# Designing a minibinder against a DUF5655 domain-containing protein

The target is the DUF5655 domain-containing protein from Bullifex porci, or possibly one domain of it.

Target sequence: MNNEQAFFQYREWAEDIYNDLKKKLISSFPVVNIRVQKTQITFSNTRVFGCVSFLKVVKKSETRSPYIVLTLGLPYALSSLRVKAMTEPYPGRWTVHIPIFDSKEIAKELLSWIKEAYLFAESK

Starting binder sequence: MAEELEDALEQIYYQLYYIAMLGEEGAIATPARKMDEIAKKYGAASEKIQEVKRKFEELKKSGDEEKRMEAIDELQDILQDEEFWEKLASQ

Here is the predicted structure of the unmutated complex.
């Protein structure tokens, strides 16, 4: 059992969403390094540009389906209802947390945000 | 779990993502201070609290990226242990 399979153990639905995300990242960007940790899977070029986790960003009472969270590092805030948590620990350095309930949500809009995070990480 | 504790843990958790994502070691001071406040209020003697404090000290020393990412991952794992924190808050 590889590290990615272990990360999603007993969460097969999440692994399907993750696998679709991974395929789209690899096909969209020339450098995508993947590191599997206990609490997250990180994506990097020269620096980490995003990660996937089971971070709770939607209250139990407000959601009826499970989700994984994509976290992106961006040079500006996103104005979207999809962003459930967002912080700016330093000026011009934001983290945004986006729940993904279905692989269909990994579409042009999300991929454009990921592209901006990719370029931001590369430029540092 | 007490709302104040849940909010504090959530903020610490989010700040660790920033350090992990953007490599800004200077940002560790804020979440470390929040953790110290939790330890004072809820249980400085707990073995798990002491482990958290040790991991924050490791982060302050500015190890290489690999050690930093490992320490952050271990901290996030402890912060996600809802059963532990609920018991701590109920004391």
């Amino acid at each position: 059992m590889n590290n990615e399979q272990a990360f999603f153990q007993y969460r097969e639905w999440a692994e399907d969403i993750y696998n679709d995300l991974k395929k789209k990242l690899i096909s969209s960007f020339p450098v995508v390094n993947i590191r599997v940790q206990k609490t997250q899977i990180t994506f990097s070029n020269t620096r980490v540009f995003g990660c996937v986790s089971f971070l709770k960003v939607v209250k139990k009472s407000e959601t009826r389906s499970p989700y994984i969270v994509l976290t992106l590092g961006l040079p500006y805030a996103l104005s979207s209802l999809r962003v459930k948590a967002m912080t700016e620990p330093y000026p011009g350095r934001w983290t945004v947390h986006i729940p993904i309930f279905d692989s269909k949500e990994i579409a042009k809009e999300l991929l454009s945000w990921i592209k901006e995070a990719y370029l931001f990480a590369e430029s540092k | 779990m007490a709302e104040e504790l849940e909010d504090a843990l959530e903020q610490i958790y989010y700040q660790l993502y920033y350090i992990a994502m953007l490599g800004e070691e200077g940002a560790i001071a804020t979440p470390a201070r929040k953790m110290d406040e939790i330890a004072k209020k809820y249980g400085a003697a707990s073995e798990k609290i002491q482990e958290v404090k040790r991991k924050f000290e490791e982060l302050k020393k500015s190890g290489d990226e690999e050690k930093r990412m490992e320490a952050i991952d271990e901290l996030q794992d402890i912060l996600q242990d809802e059963e532990f924190w609920e018991k701590l808050a109920s004391q």

All structures and outcomes here are computed, so each verdict rests on a prediction rather than an experiment.

## Candidate 1

M21I/M69L, in binder helices 1 and 4, is computed to be favorable relative to the starting design. M21 lies against target V48, F49, G50, C51 and L72, while the shorter, branched isoleucine rests on V48, G50 and T71. Binder position 69 keeps its backbone hydrogen bond to target Q37. A stiffer hydrophobic side chain may settle onto this patch of sheet at less cost than a flexible methionine, though neither mutation can be credited alone. The candidate becomes the incumbent, the design on which the next mutations are made.

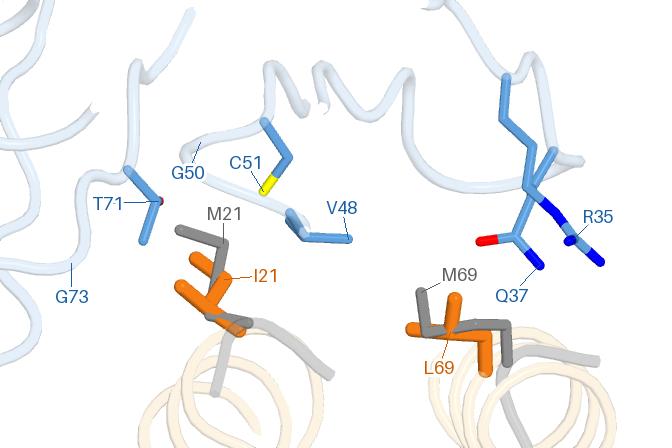
M21I/M69L near target R35, Q37, V48, G50 and T71, with old side chains in gray, new ones in orange and target residues in blue. The close-ups each come from a single predicted structure, whose polar contacts are dashed; the text follows the consensus of the predictions, so the two can differ.

## Candidate 2

With E24D/Q76N, predicted affinity is much lower. In the incumbent, E24 reaches from the loop after helix 1 to target Y90 and R93, forming a salt bridge with the arginine, and Q76 in helix 4 hydrogen-bonds to target T39. Each mutation keeps the functional group but removes a methylene. Lost reach is a possible cause, but the candidate cannot be placed reliably on the target, so its contacts are unknown. The incumbent stays.

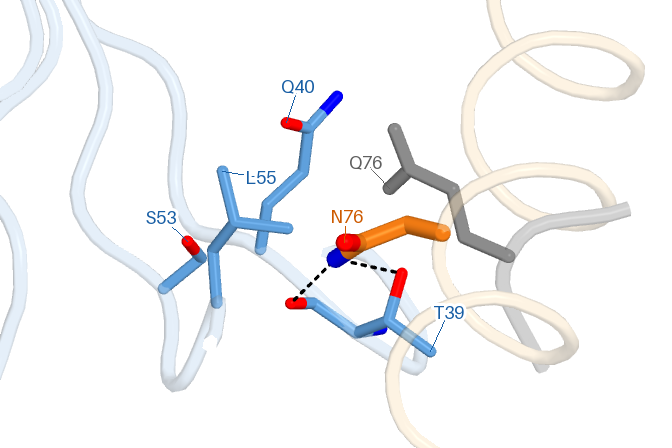
Q76N with target T39, Q40, S53 and L55.

## Candidate 3

Y17L/D73R is expected to hurt badly. Y17, in helix 1, lies across target Q40, C51, S53, L55 and H97 and hydrogen-bonds to S53. D73, in helix 4, hydrogen-bonds to the backbone of target K38 and T39 and to the T39 side chain. No trustworthy pose emerges for the candidate. Leucine lacks both ring and hydroxyl, and arginine brings a long cation to a loop that held a small anion, so either could be responsible. Both are dropped.

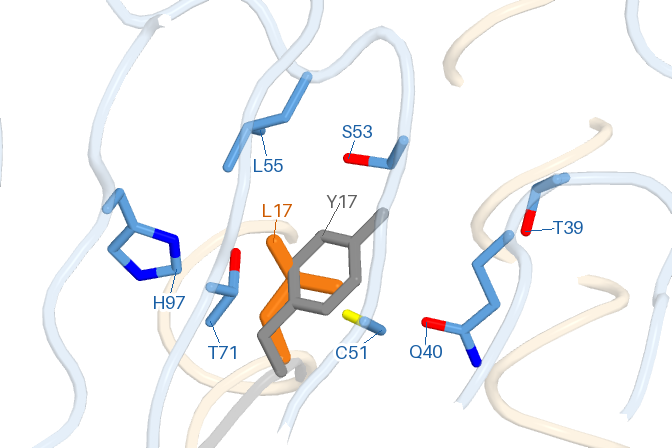
Y17L, with the candidate laid onto the incumbent's pose, among target Q40, C51, S53, L55 and H97.

## Candidate 4

The modelled interaction gets much weaker with E3I/E10K/D77Q. In helix 1, position 3 makes no lasting contact and position 10 only grazes target K56, before and after. The clearest change is in helix 4, where D77 forms a salt bridge with target K38 and the neutral glutamine merely leans on T39. Binder Y17 also loses its packing against target S53 and L55, while Y14 gains target T87. The missing charge pair is a plausible cause, though it is not isolated. The incumbent holds.

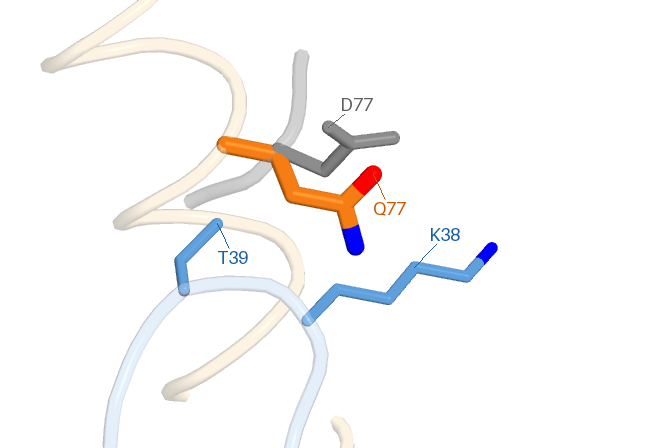
D77Q beside target K38 and T39.

## Candidate 5

Y17R/Y18S/D73E is computed to be strongly unfavorable. It removes two adjacent rings from helix 1: Y17, with its hydrogen bond to target S53, and Y18, which covers target P89, Y90, R93 and T95. It also lengthens the acid that holds target K38 and T39. The binding mode is too uncertain to read new contacts, but lost aromatic surface and a displaced carboxylate could both contribute. Nothing is carried forward.

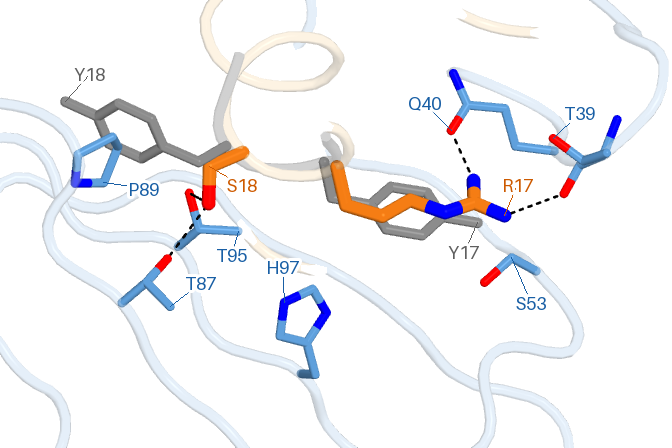
Y17R/Y18S with target Q40, S53, P89, T95 and H97.

## Candidate 6

For Q15Y/Q76L, predicted affinity is much higher. Q15 in helix 1 has no regular partner, whereas tyrosine reaches target T87 and P89. In helix 4, leucine gives up the glutamine's hydrogen bond to target T39 but still rests against that residue.

The neighbors adjust too. Binder Y18 adds contact with target T87 and a hydrogen bond to the R93 backbone, and binder I21 trades target T71 for T95. Aromatic rings stack well on proline and leucine suits a threonine methyl group, so extra nonpolar burial at either site may explain the gain. Both mutations enter the new incumbent.

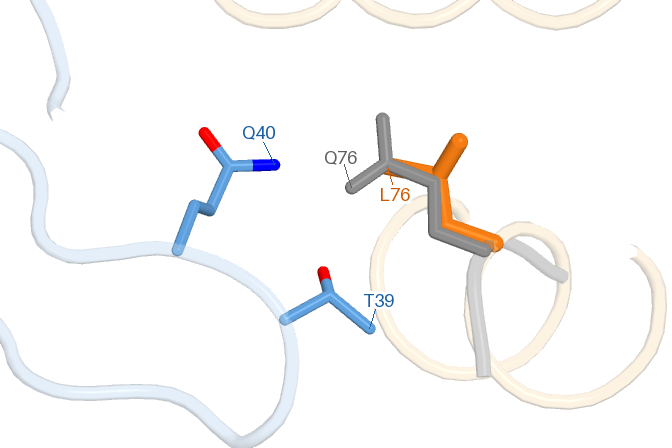
Q76L next to target T39 and Q40.

## Candidate 7

I21V/L22K/E66F makes the modelled interaction far weaker. I21 sits on target V48, G50, C51 and T95, but the smaller valine only brushes V48 and F49. Its helix 1 neighbor L22 contacts target R93, W94, T95 and F120, of which lysine keeps R93 and F120. In helix 4, phenylalanine still touches target R35 but cannot replace the salt bridge made by E66. Thinner hydrophobic packing and the lost charge pair may both matter. The incumbent is retained.

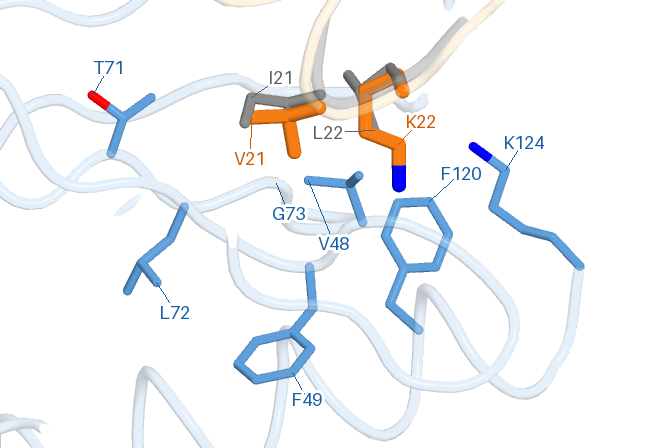
I21V/L22K among target V48, F49, G73 and F120.

## Candidate 8

E24H/E66K is expected to hurt considerably. Histidine in the binder loop stays against target Y90 but loses R93, and lysine at position 66 no longer engages target R35. Binder Y18 and L22 also shed contacts, while I21 picks up target T71. Two salt bridges vanish together, so their shares are unclear, although placing a positive charge near R35 is a likely liability. Neither mutation is kept.

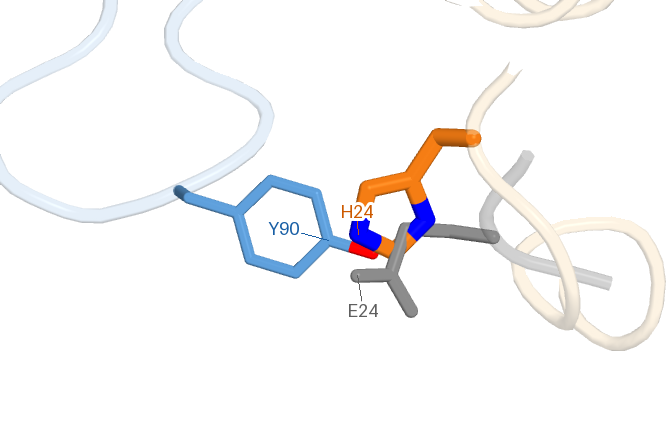
E24H beside target Y90, with the old binder laid onto the new pose.

## Candidate 9

Predicted affinity is far lower with L69M/L76Y, both in helix 4. L69 lies against target R35 and makes a backbone hydrogen bond to Q37, whereas the restored methionine only skims Q37 and Q40. Tyrosine at position 76 meets target T39, as leucine does. Elsewhere, binder Y17 gains target T71 and binder I21 loses target G50. Helix 4 may seat less well, but these modest changes do not fully explain so large a drop. The incumbent stands.

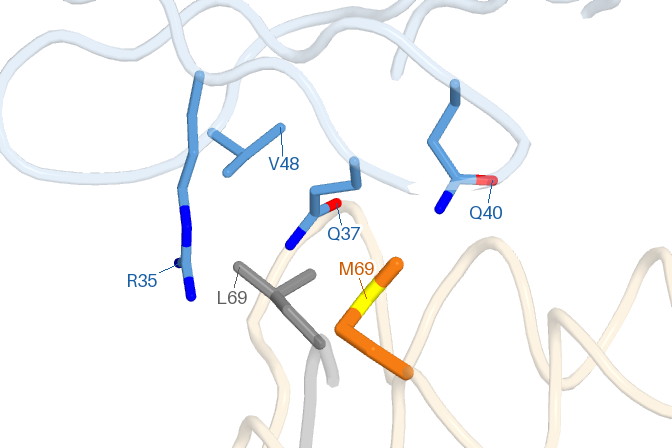
L69M with target R35, Q37, Q40 and V48.

## Candidate 10

Y17L/E70L is computed to be highly unfavorable. It takes away the tyrosine that hydrogen-bonds to target S53 and a helix 4 glutamate that pairs with target R35, and no dependable arrangement of the complex results. This is the second such result for a candidate containing Y17L, which suggests that leucine is a poor substitute at this partly polar site, although it has a companion mutation each time. The candidate is set aside.

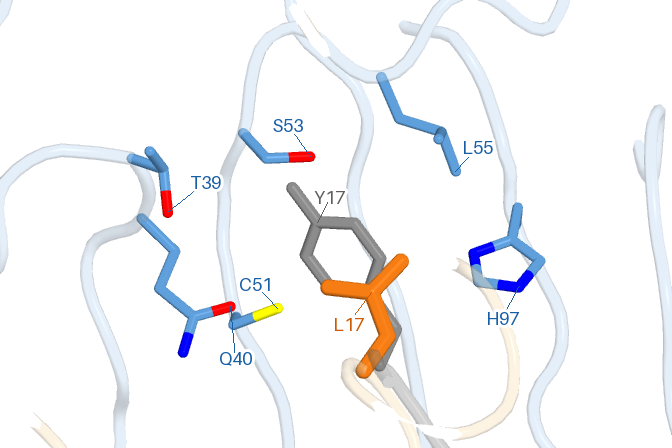
Y17L facing target C51, S53, L55 and H97.

## Candidate 11

E24F/E70T/L76T leaves predicted affinity about unchanged. Phenylalanine at position 24 keeps contact with target Y90 but forfeits the R93 salt bridge. Threonine at 70 replaces a salt bridge to target R35 with a hydrogen bond, and threonine at 76 still touches target T39, although binder D73 no longer packs there. The charges at 24 and 70 therefore seem dispensable when some contact survives, unless gains and losses are cancelling. The incumbent remains.

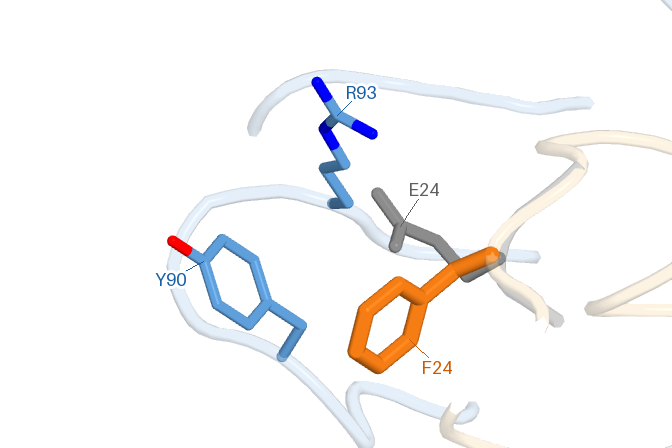
E24F alongside target Y90 and R93.

## Candidate 12

With E10T/Y17K/Y18H, all in helix 1, the modelled interaction gets much weaker. E10 has no persistent contact in the incumbent. Y17, however, covers target C51, S53, L55 and H97, and Y18 spans target T87, P89, R93, W94 and T95. The candidate's placement is unresolved, so it is only an inference that replacing both tyrosines strips away too much packing surface. All three mutations are discarded.

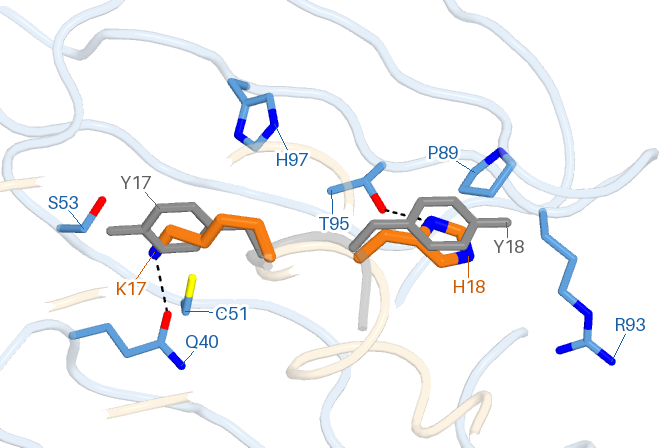
Y17K/Y18H among target C51, S53, P89, R93, T95 and H97.

## Candidate 13

E10K/Y13I/E66D is expected to help. In helix 1, position 10 remains without a steady partner, and isoleucine only grazes target L55, on which Y13 had rested. In helix 4, aspartate preserves the salt bridge to target R35 without the glutamate's packing.

Binder L22 gains target G73, and binder G26 adds a backbone hydrogen bond to target Y90. Against that, binder Y18 loses target T87 and its bond to the R93 backbone, and binder E70 loses its salt bridge. This mixed exchange offers no clear explanation for the improvement. All three mutations pass into the new incumbent.

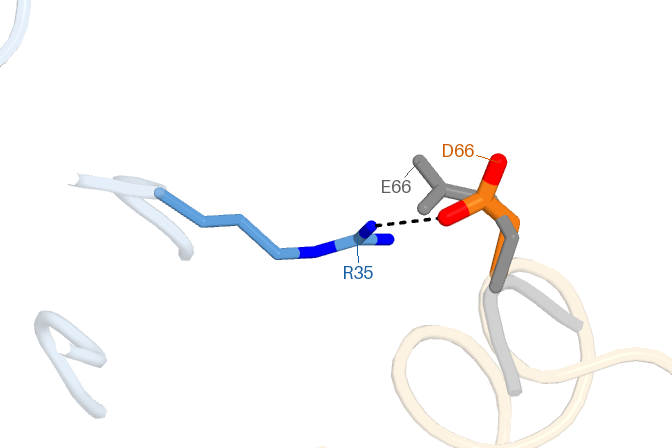
E66D next to target R35.

## Candidate 14

K10T/Y17K/L22F is computed to be roughly neutral. Position 10 again stays off the target. Lysine at 17 hydrogen-bonds to target Q40 and S53 and lies against H97, giving up C51 and L55. Phenylalanine at 22 keeps the leucine's partners and adds target T95 and K124. Meanwhile, binder I21 loses target V48 and C51, and binder E24 loses target Y90.

A ring at 17 is thus not essential in this setting. The lysine's hydrogen bonds, the broader contact at 22 or the intact Y18 may make up for it. The incumbent is not replaced.

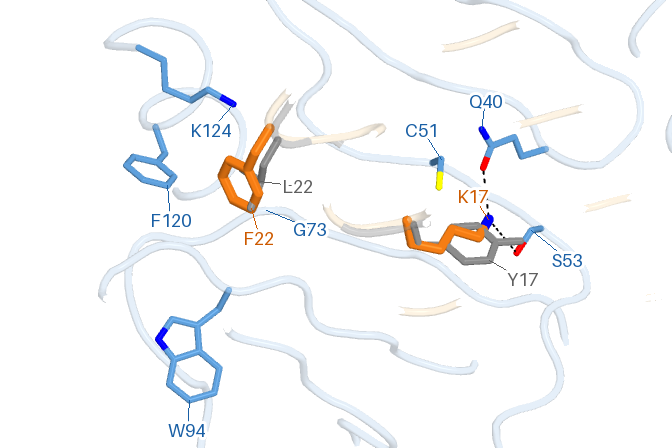
Y17K/L22F with target Q40, S53, W94, F120 and K124.

## Candidate 15

The modelled interaction holds about level with K10T/L22F/E24D. Threonine at 10 finds no partner, and phenylalanine at 22 again adds target T95 while binder I21 loses target V48 and C51. That repeated trade suggests the larger ring gains contact at its neighbor's expense. Aspartate at 24 touches target Y90 but not R93, and binder A27 loses its backbone hydrogen bond to Y90. Since E24D is tolerated here, suspicion for candidate 2 leans toward Q76N, although the backgrounds differ. The incumbent carries on.

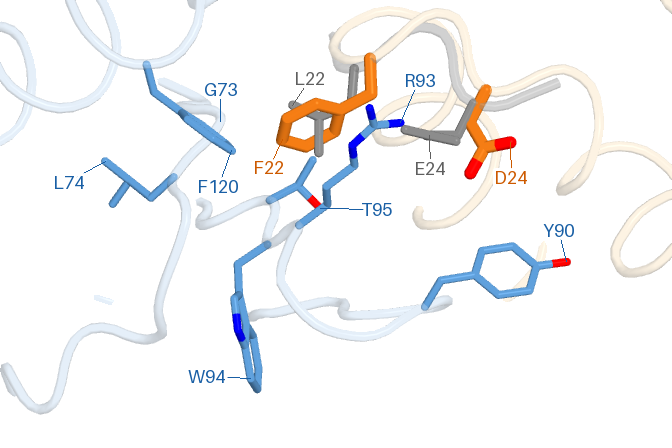
L22F/E24D near target G73, Y90, R93, W94, T95 and F120.

## Candidate 16

Predicted affinity is lower for L22Y/D73S/L76F. Tyrosine at 22 leaves the site formed by target G73, R93, W94 and F120 and lies on V48 instead. Serine at 73 touches target K38 but makes none of the aspartate's hydrogen bonds, while phenylalanine at 76 stays on target T39.

The whole binder shifts. Its A20, A27 and E65 gain contacts with target Q40, Y90 and R35 respectively, but its Y14 and Y17 both lose target H97, and Y17 also loses C51. A poorly accommodated hydroxyl at 22 or the lost anchor at 73 could drive the movement. The mutations are not adopted.

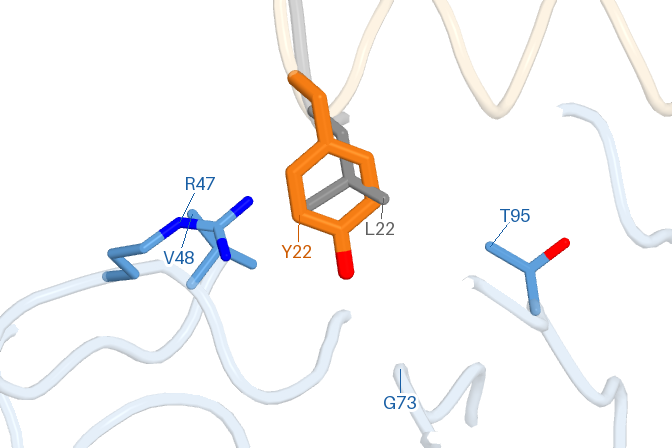
L22Y with target R47, V48, G73 and T95, the old binder laid onto the new pose.

## Candidate 17

M1S/I49V/Q80G is expected to make little difference. Binder position 1, at the N-terminus, and position 49, in helix 3, have no sustained contact with the target in either form. Q80 in helix 4 only brushes target L55, and glycine loses even that. The result fits mutations that lie outside the interface or at its rim. The incumbent is unchanged.

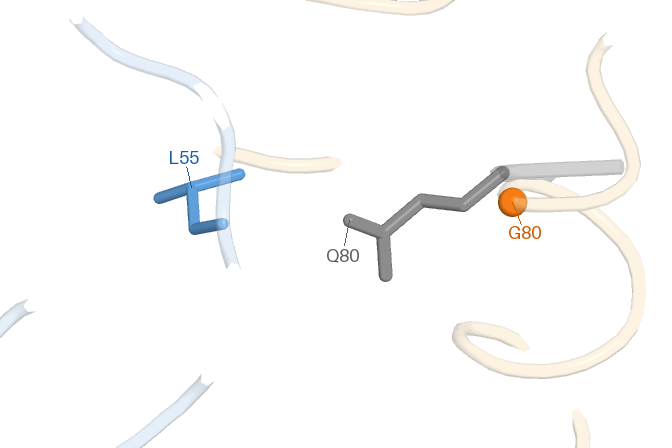
Q80G beside target L55.

## Final design

The best design is candidate 13, whose predicted affinity is much higher than that of the start and whose interface is modelled with confidence. It combines M21I/M69L, Q15Y/Q76L and E10K/Y13I/E66D.

Final binder sequence: MAEELEDALKQIIYYLYYIAILGEEGAIATPARKMDEIAKKYGAASEKIQEVKRKFEELKKSGDEDKRLEAIDELLDILQDEEFWEKLASQ

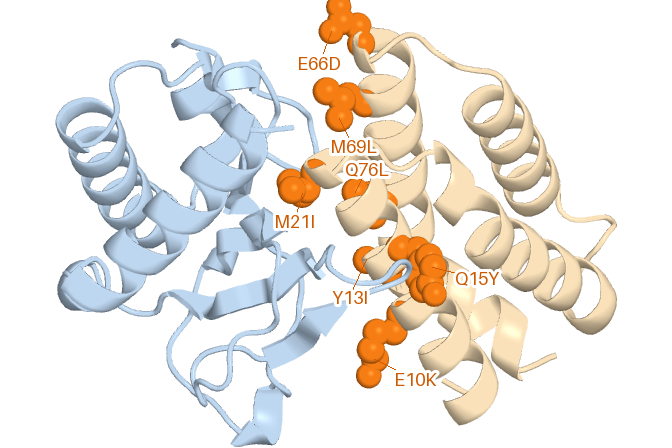
The final complex, with the target in pale blue, the binder in pale orange and side chains that differ from the start as orange spheres.

## What the target wants from a binder

The predictions favor an aromatic and hydrophobic face on helix 1, laid across the target's sheet and adjoining loops. Binder Y14 covers target L55, A85 and H97, while Y15 and Y18 both meet target P89. Position 17 appears to need a side chain that can both pack and hydrogen-bond to target S53: tyrosine serves, and lysine is tolerated in one setting. Isoleucine suits position 21, over target V48 and G50, and leucine or phenylalanine suits position 22, beside target W94 and F120.

On helix 4, they favor well-placed acids. Binder D73 holds the target's K38–T39 loop through hydrogen bonds, D77 pairs with target K38, and aspartate or glutamate at 66 pairs with target R35. Binder E82 in helix 5 adds a salt bridge to target K56. Leucine fits at 69 and 76, with threonine also tolerated at 76. Binder positions 10, 24 and 70 allow some variety.

Because every candidate combines mutations, the cautions are inferences. The predictions argue against replacing Y17 and Y18 together, putting leucine at 17, shrinking I21, placing lysine or tyrosine at 22, or using asparagine or an aromatic ring at 76. They also disfavor every candidate that replaces D73 or removes the negative charge at binder position 66 or 77.